Client: The site centres on a helix-borne arginine flanked by glutamates, and the target is a Replication initiator A N-terminal domain-containing protein from Eubacteriales: MKFNYIYGKQAEQYDYLYIPKAFMKEELFKSMTASAKIMYAVLMEKQQKSVEMGWIDEKDHAYILANIVAIGTELNWDEAEVLAAVEELERFGLVEIAEKSEDIKLYLKRFV

The starting antibody Fv, numbered sequentially along each chain, is: VH: DVQLQESGPGLVKPSQSLSLTCTVTGYSISSINKLNWIRQFPGNKLEWMGYIDYRGATVYNPSLKSRISITRDTSKNQFFLQLNSVTTEDTATYYCAIYDFSEQYWGQGTLVTVSA VL: DIVLTQSPTIMSVSPGEKVTLTCSASSSVNSAFMYWYQQKPGSSPKVWIYSMSRLASGVPARFSGSGSGTSYSLTISSMEAEDAASYFCLQESSTPYTFGGGTKLELK

Structure prediction before any mutation:
Amino acid sequence: MKFNYIYGKQAEQYDYLYIPKAFMKEELFKSMTASAKIMYAVLMEKQQKSVEMGWIDEKDHAYILANIVAIGTELNWDEAEVLAAVEELERFGLVEIAEKSEDIKLYLKRFV
Amino acid sequence: DVQLQESGPGLVKPSQSLSLTCTVTGYSISSINKLNWIRQFPGNKLEWMGYIDYRGATVYNPSLKSRISITRDTSKNQFFLQLNSVTTEDTATYYCAIYDFSEQYWGQGTLVTVSA
Amino acid sequence: DIVLTQSPTIMSVSPGEKVTLTCSASSSVNSAFMYWYQQKPGSSPKVWIYSMSRLASGVPARFSGSGSGTSYSLTISSMEAEDAASYFCLQESSTPYTFGGGTKLELK
């Protein structure tokens, strides 16, 4: 694989994950690991598809079905690393675990 | 209602092995979790001994790794502690605990005395 | 190994007084994985505070937790008789998981 300079006339468009800047700025998130910040971005991306996927409960709350093996493949992480990141988000209050089976059914929370 | 109950001999002779069983009701140990053993010495100090996770992978406290084995039997909903070559310094109350994300379930503890 | 140091070993407090228990770590700990346990004689330890500042179910609002890095504390805004117990900090930031030596909180 070769790497080149980015030239001034090039419009580079990569496929991106968006990490909230609040995770870097707010004292509440001072101890949050990079892995947890990345995981939040991954889960937020999945959340944006909640209507298309039918991931809405009987109270109109949007949820995610998170497959830990699939997420690990996407990120090149082992299962333990995926689960540790999800657990960290749950500990911060940014994730609520609803069910655990092959998929983890979870609710993603927004920082306000 | 999740309940954990430790069982095993309350008295073990030095140089022998300590074996304990944690019997779990109201919770499936096949779930995503960490199944832990913790002990509390006379004088109240607590020591995390290790866990076996839902995949069967183990992590042990390095202070014990040559002597400790944690196993499980998901068909019986039980997990086990074996501590080899015990001395009187292994006298403690032994607890089993399930860590399920932020939720924790603890047994009531069982005293094991190591004495000649 | 991350060593957690709690001092003093015993603290006597009058009813209504503010209590602050401290826990110092030998190296930085992810605060999301800092716990406080309460233990009364004859009982197993109970999770009291998790994720540094979140109260376990049923814990009275007079309890709070704070800290970051290597310095953590549990505060009781007004001491009550039922708060007399031993309190332990625990880190699950890295293995081996480690407990502090505990502080026995007594009612004066």

Consultant: Every structure and outcome here reflects a computed view of the interface, not a laboratory measurement.

Client: The first trial is heavy L35W/A57S/E103K with light S31T. Only light Ser31 has a steady contact, hydrogen-bonding to target Ser31. Gain or loss?

Consultant: Seemingly a large loss in predicted binding, with no reliable pose. The bulky tryptophan may disturb the antibody's own packing, but the contacts give no clear explanation.

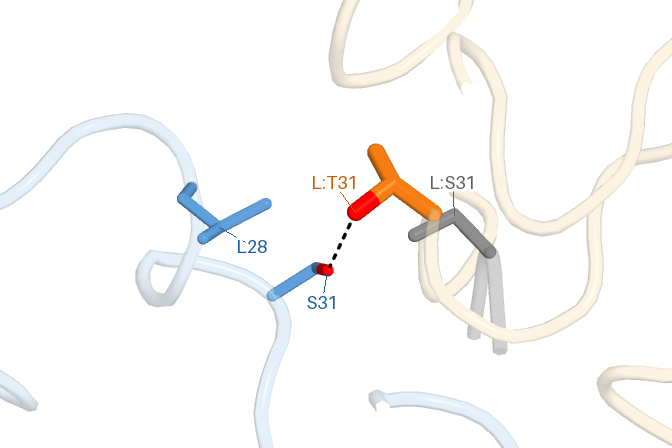
Light S31T near target Leu28 and Ser31, with old side chains gray, new ones orange and the target blue. Each close-up shows one of several predicted models, with close polar atoms joined by dashes; the text counts only contacts that most of the models share.

Client: Light Phe33, in CDR-L1, rests against target Glu87, Glu88 and Arg91. Is F33W harmful or helpful?

Consultant: Very harmful, the model suggests. No convincing complex forms, probably because the double ring is too large to lie against this helix.

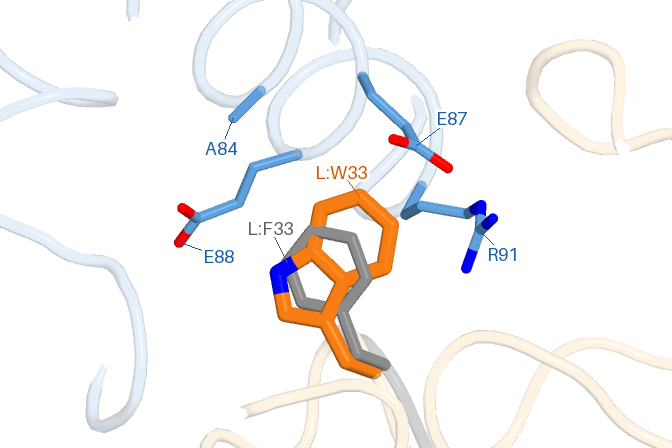
Light F33W, overlaid on the earlier pose, with target Glu87, Glu88 and Arg91.

Client: In heavy CDR-H3, Asp100 salt-bridges target Lys100, while Ser102 hydrogen-bonds to target Glu90 and touches Arg91. Heavy Lys34 grazes target Glu87. Would heavy K34Q/D100N/S102F disrupt binding?

Consultant: Yes, severely in the prediction, leaving the pose uncertain. Removing a charge pair and a bonding hydroxyl could both contribute.

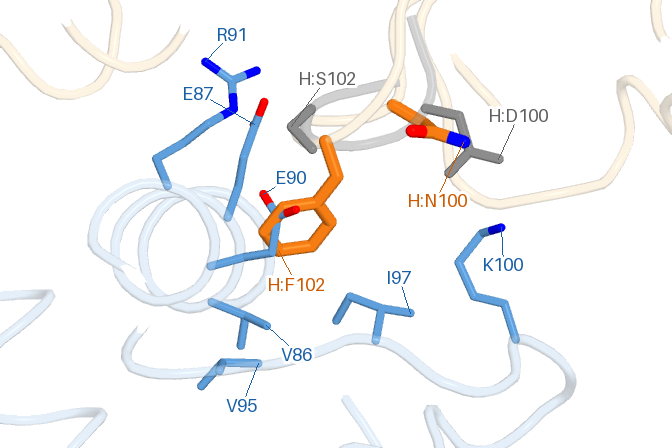
Heavy S102F and D100N, overlaid on the earlier pose, with target Glu90, Arg91 and Lys100.

Client: Heavy Phe101 covers target Val86, Glu87, Glu90, Ile97 and Lys100, and light Arg54 bonds to the backbone of target Glu90 and Arg91. How does heavy F101I with light F33A/R54G alter recognition?

Consultant: Modelled recognition worsens sharply, without a dependable pose. Losing both rings and the arginine presumably strips away too much contact surface.

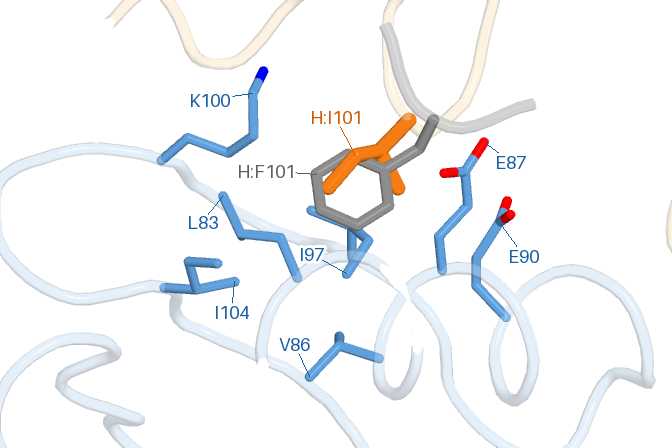
Heavy F101I, overlaid on the earlier pose, with target Val86, Glu87, Glu90 and Ile97.

Client: Heavy Tyr54 bonds to target Glu79 and touches Leu83, heavy Arg55 brushes target Glu79 and Ala80, and light Ala32 meets target Phe92. Does heavy Y54I/R55Y/D100E with light A32D outperform the best design so far?

Consultant: No, it is predicted to underperform badly and finds no settled placement. A lost hydroxyl or a charge against target Phe92 could be responsible.

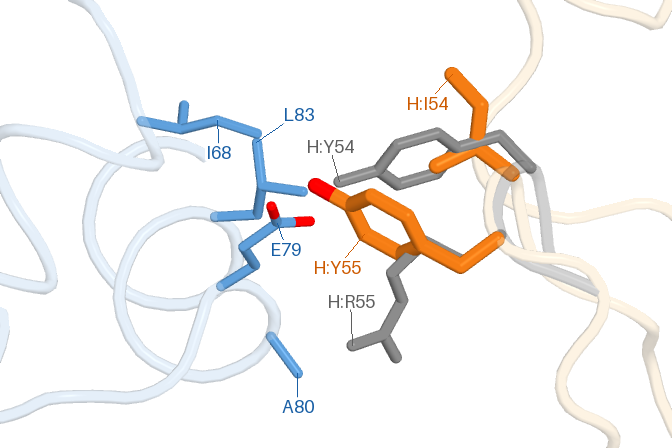
Heavy Y54I and R55Y, overlaid on the earlier pose, with target Glu79, Ala80 and Leu83.

Client: Heavy Ile32 contacts target Leu83, Lys100 and Ile104, and light Ser51 touches target Arg91 and bonds to its backbone. Comment on heavy I32P/Y54A/S102G with light S51N.

Consultant: It strongly disfavours computed binding, and the pose is unresolved. The heavy mutations likely sacrifice packing and hydrogen bonds together.

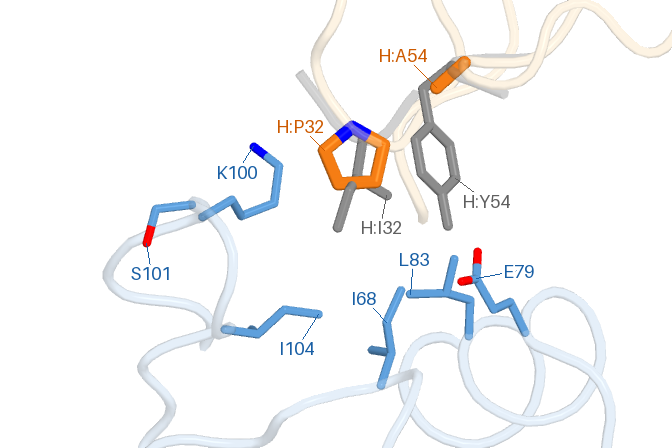
Heavy I32P and Y54A, overlaid on the earlier pose, with target Glu79, Leu83 and Ile104.

Client: Is heavy I32L/D53Y with light M52N a gain or a loss? Only heavy Ile32 steadily touches the target, around Leu83.

Consultant: Seemingly a steep loss, with no trustworthy modelled complex. Leucine's different branching may fit poorly, though the other mutations could reshape their loops.

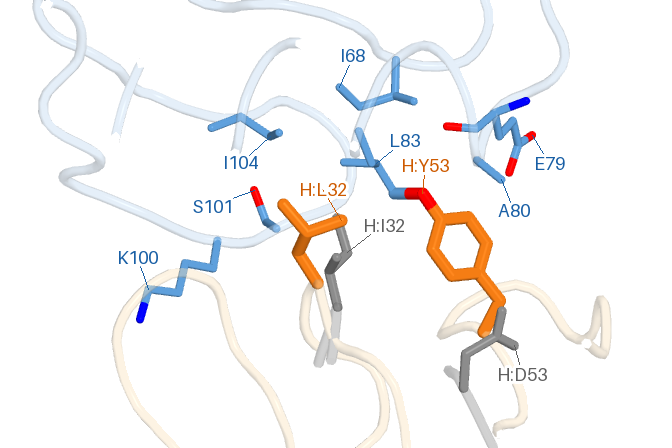
Heavy I32L and D53Y with target Glu79, Leu83 and Ile104.

Client: Is heavy I32W/D100R/S102M with light S51Y harmful or helpful? It replaces contacts with target Leu83, Lys100, Glu90 and Arg91.

Consultant: Very harmful, by prediction, with no firm pose. Every side chain grows, and the new arginine would face target Lys100, suggesting crowding and repulsion.

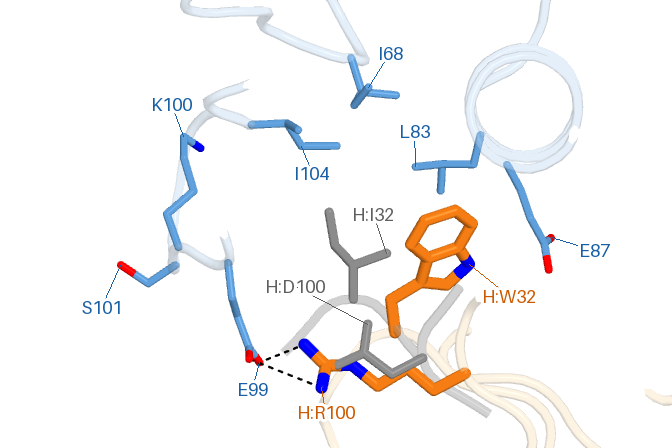
Heavy I32W and D100R with target Leu83, Lys100 and Ile104.

Client: Would light S51H alone disrupt binding? That CDR-L2 serine bonds to the backbone of target Arg91.

Consultant: Yes, predicted binding falls drastically and the placement becomes doubtful. A ring probably cannot fit where the small hydroxyl approaches the backbone.

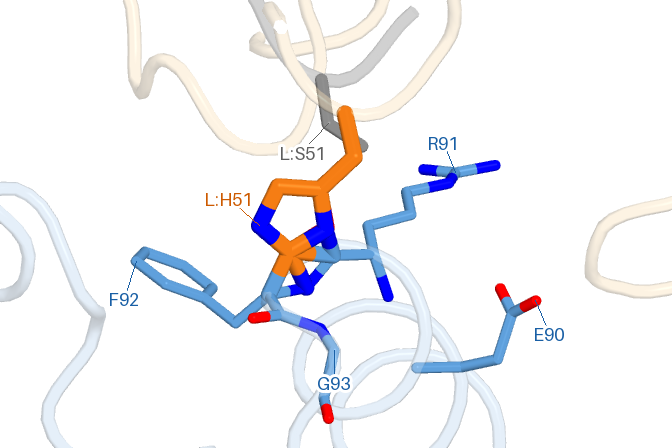
Light S51H with target Glu90, Arg91, Phe92 and Gly93.

Client: How does heavy S102D alter recognition, given the serine's hydrogen bonds to target Glu90?

Consultant: Computed recognition worsens greatly, and no credible pose remains. Aspartate replaces a hydrogen-bond donor with a negative charge that the glutamate likely repels.

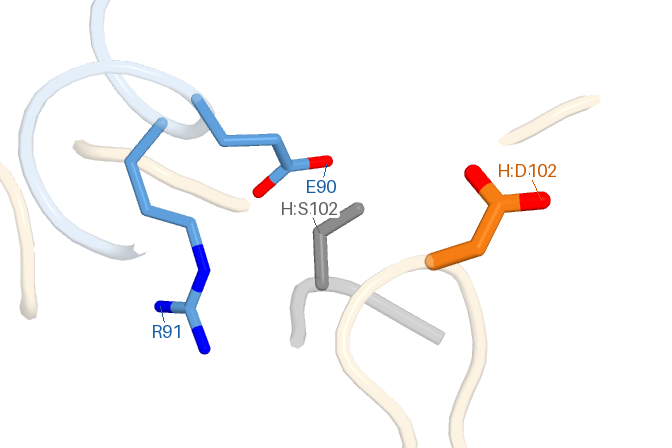
Heavy S102D, overlaid on the earlier pose, with target Glu90 and Arg91.

Client: Does light S31Q, replacing the serine bonded to target Ser31, outperform the best design so far?

Consultant: No, predicted performance is on par, so it is not kept. Glutamine leans against target Ser31 instead, suggesting that the serine's bond is replaceable.

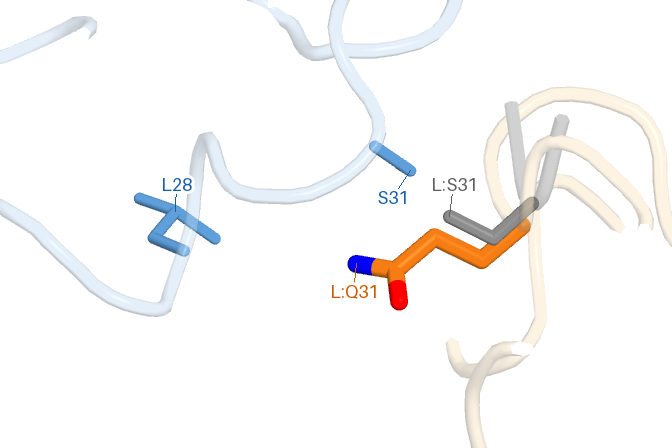
Light S31Q with target Leu28 and Ser31.

Client: Comment on heavy R55P with light S31D/R54T. The old residues respectively brush target Glu79, bond to target Ser31 and grip the backbone of target Glu90 and Arg91.

Consultant: It greatly disfavours modelled binding, leaving no clear pose. Threonine probably cannot reach that backbone, and proline may distort CDR-H2.

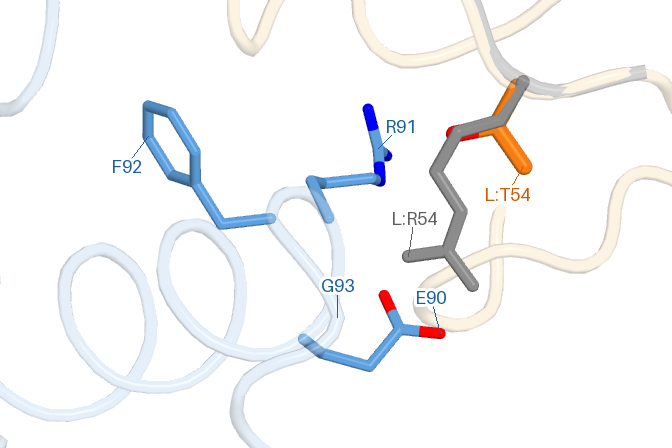
Light R54T, overlaid on the earlier pose, with target Glu90 and Arg91.

Client: Heavy Ala57, in CDR-H2, has no steady target contact. Is A57S alone a gain or a loss?

Consultant: Seemingly a wash in the prediction, and it is dropped. Serine also stays clear of the target, so it probably did not drive the first trial's loss.

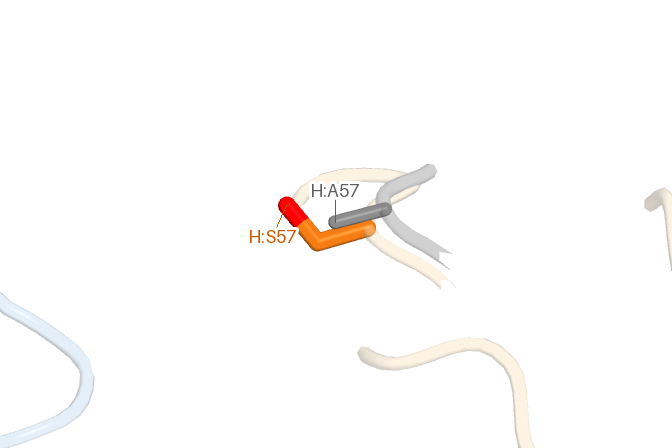
Heavy A57S, with no target residue close enough to draw.

Client: Is heavy R55V/D100R with light S31P harmful or helpful? Those positions meet target Glu79, Lys100 and Ser31 respectively.

Consultant: Harmful, apparently: predicted binding is plainly worse and the pose unreliable. Reversing the charge opposite target Lys100 is again a suspect, though not isolated.

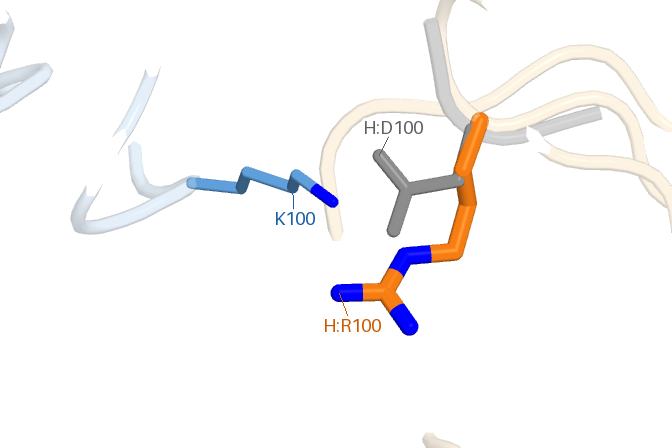
Heavy D100R with target Lys100.

Client: Would heavy E103K with light S31I/F33Y/Y35Q disrupt binding? Heavy Glu103 has no steady contact, light Ser31 bonds to target Ser31, light Phe33 lies on the helix, and light Tyr35 bonds to and packs against target Arg91.

Consultant: No, it enhances predicted binding and becomes the best design so far. Light Ile31 nestles against target Leu28 and Phe92, bonding to target Ser31 through its backbone. Light Tyr33 retains packing on target Glu88 and Arg91 and bonds to the Glu88 backbone. Light Gln35 only skims target Arg91, heavy Phe101 loses a backbone bond to that arginine, and heavy Lys103 stays clear. The new hydrophobic contact and hydroxyl plausibly outweigh the losses, but no mutation earns sole credit.

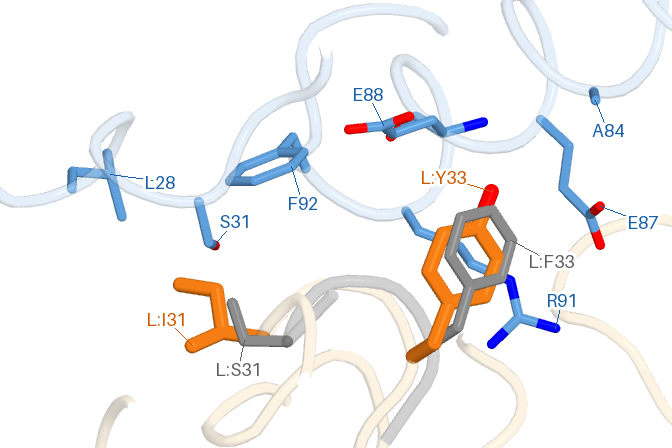
Light F33Y and S31I with target Leu28, Ser31, Glu88, Arg91 and Phe92.

Client: On that design, how does light E92D alter recognition? This CDR-L3 glutamate salt-bridges target Arg91.

Consultant: Modelled recognition improves, and the mutation is kept. The bridge survives, and light Ala32 gains a backbone bond to target Arg91. The shorter acid may position the arginine better.

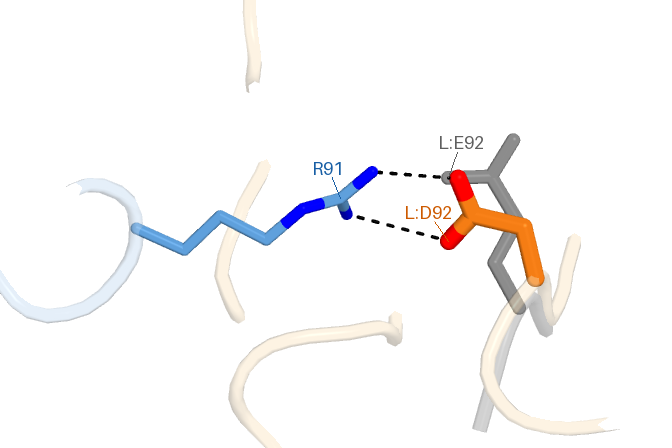
Light E92D with target Arg91.

Client: Does adding heavy L35G/D53T/Y99F outperform the best design so far? None of those residues steadily touches the target.

Consultant: Yes, it is predicted to outperform it and is carried forward. The replacements make no steady contact either, but heavy Tyr27 gains a bond to target Lys100 and heavy Phe101 gains packing on target Glu90, while light Ala32 loses its new bond. The benefit is presumably indirect, through loop positioning.

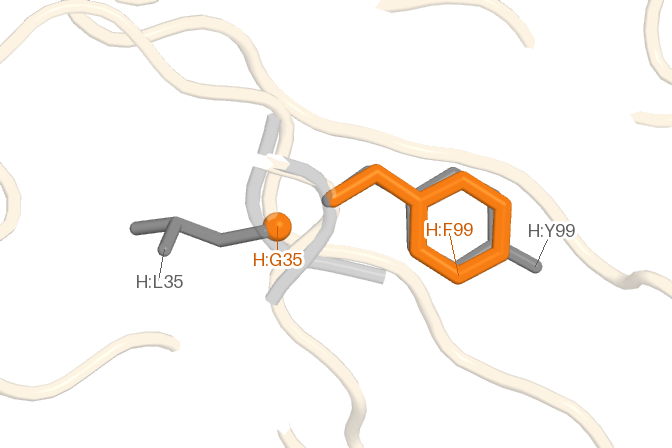
Heavy Y99F and L35G, with no target residue close enough to draw.

Client: Comment on heavy S31T/Y54W with light R54N/D92Q. Heavy Ser31 and Tyr54 bond to target Lys100 and Glu79, light Arg54 to the backbone of target Glu90 and Arg91, and light Asp92 salt-bridges target Arg91.

Consultant: It strongly disfavours predicted binding. Heavy Trp54 touches target Glu79 and Leu83 without the hydrogen bond, heavy Thr31 hardly reaches target Lys100, and both light replacements merely graze target Arg91. Losing these polar anchors together probably explains the drop.

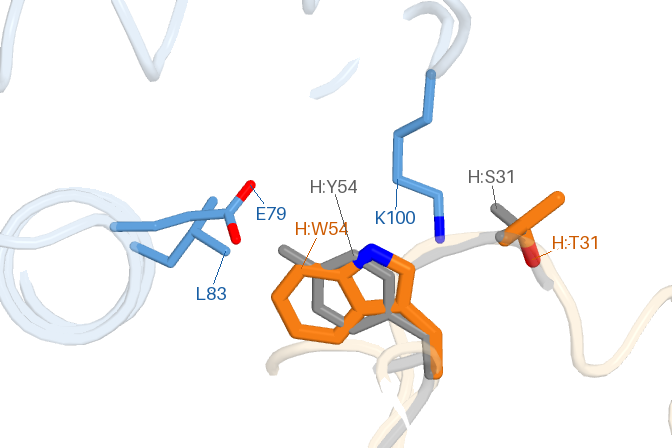
Heavy Y54W and S31T with target Glu79, Leu83 and Lys100.

Client: Which design is best overall?

Consultant: The one carrying heavy L35G/D53T/Y99F/E103K and light S31I/F33Y/Y35Q/E92D, with a confidently modelled interface and far better predicted binding than the start: VH: DVQLQESGPGLVKPSQSLSLTCTVTGYSISSINKGNWIRQFPGNKLEWMGYITYRGATVYNPSLKSRISITRDTSKNQFFLQLNSVTTEDTATYYCAIFDFSKQYWGQGTLVTVSA VL: DIVLTQSPTIMSVSPGEKVTLTCSASSSVNIAYMQWYQQKPGSSPKVWIYSMSRLASGVPARFSGSGSGTSYSLTISSMEAEDAASYFCLQDSSTPYTFGGGTKLELK

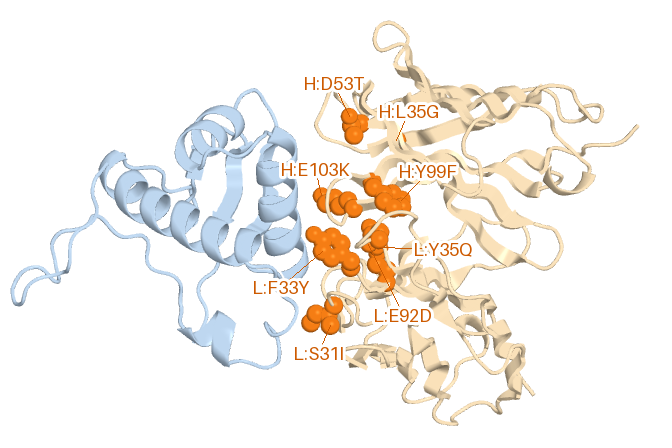
The final complex, with the target pale blue, the binder pale orange and mutated side chains as orange spheres.

Client: What does this target want from a binder?

Consultant: Around target Arg91, the predictions favour a short acid at light 92, a single aromatic ring at light 33, and serine at light 51 and arginine at light 54 bonding to the target backbone. Target Glu90 suits a small hydroxyl at heavy 102.

For packing, they favour heavy Phe101 over target Val86 and Ile97, heavy Ile32 against target Leu83 and Ile104, and light Ile31 and Ala32 at the target's Leu28 and Phe92 patch. Target Lys100 takes heavy Asp100 and hydroxyls from heavy Tyr27 and Ser31, while target Glu79 pairs with heavy Tyr54 and Arg55. Many of these preferences rest on modelled contacts and combined mutations.

The clearest things to avoid are tryptophan at light 33, histidine at light 51 and aspartate at heavy 102, each sharply lowering predicted binding on its own. A positive charge facing target Lys100 also looks unfavourable.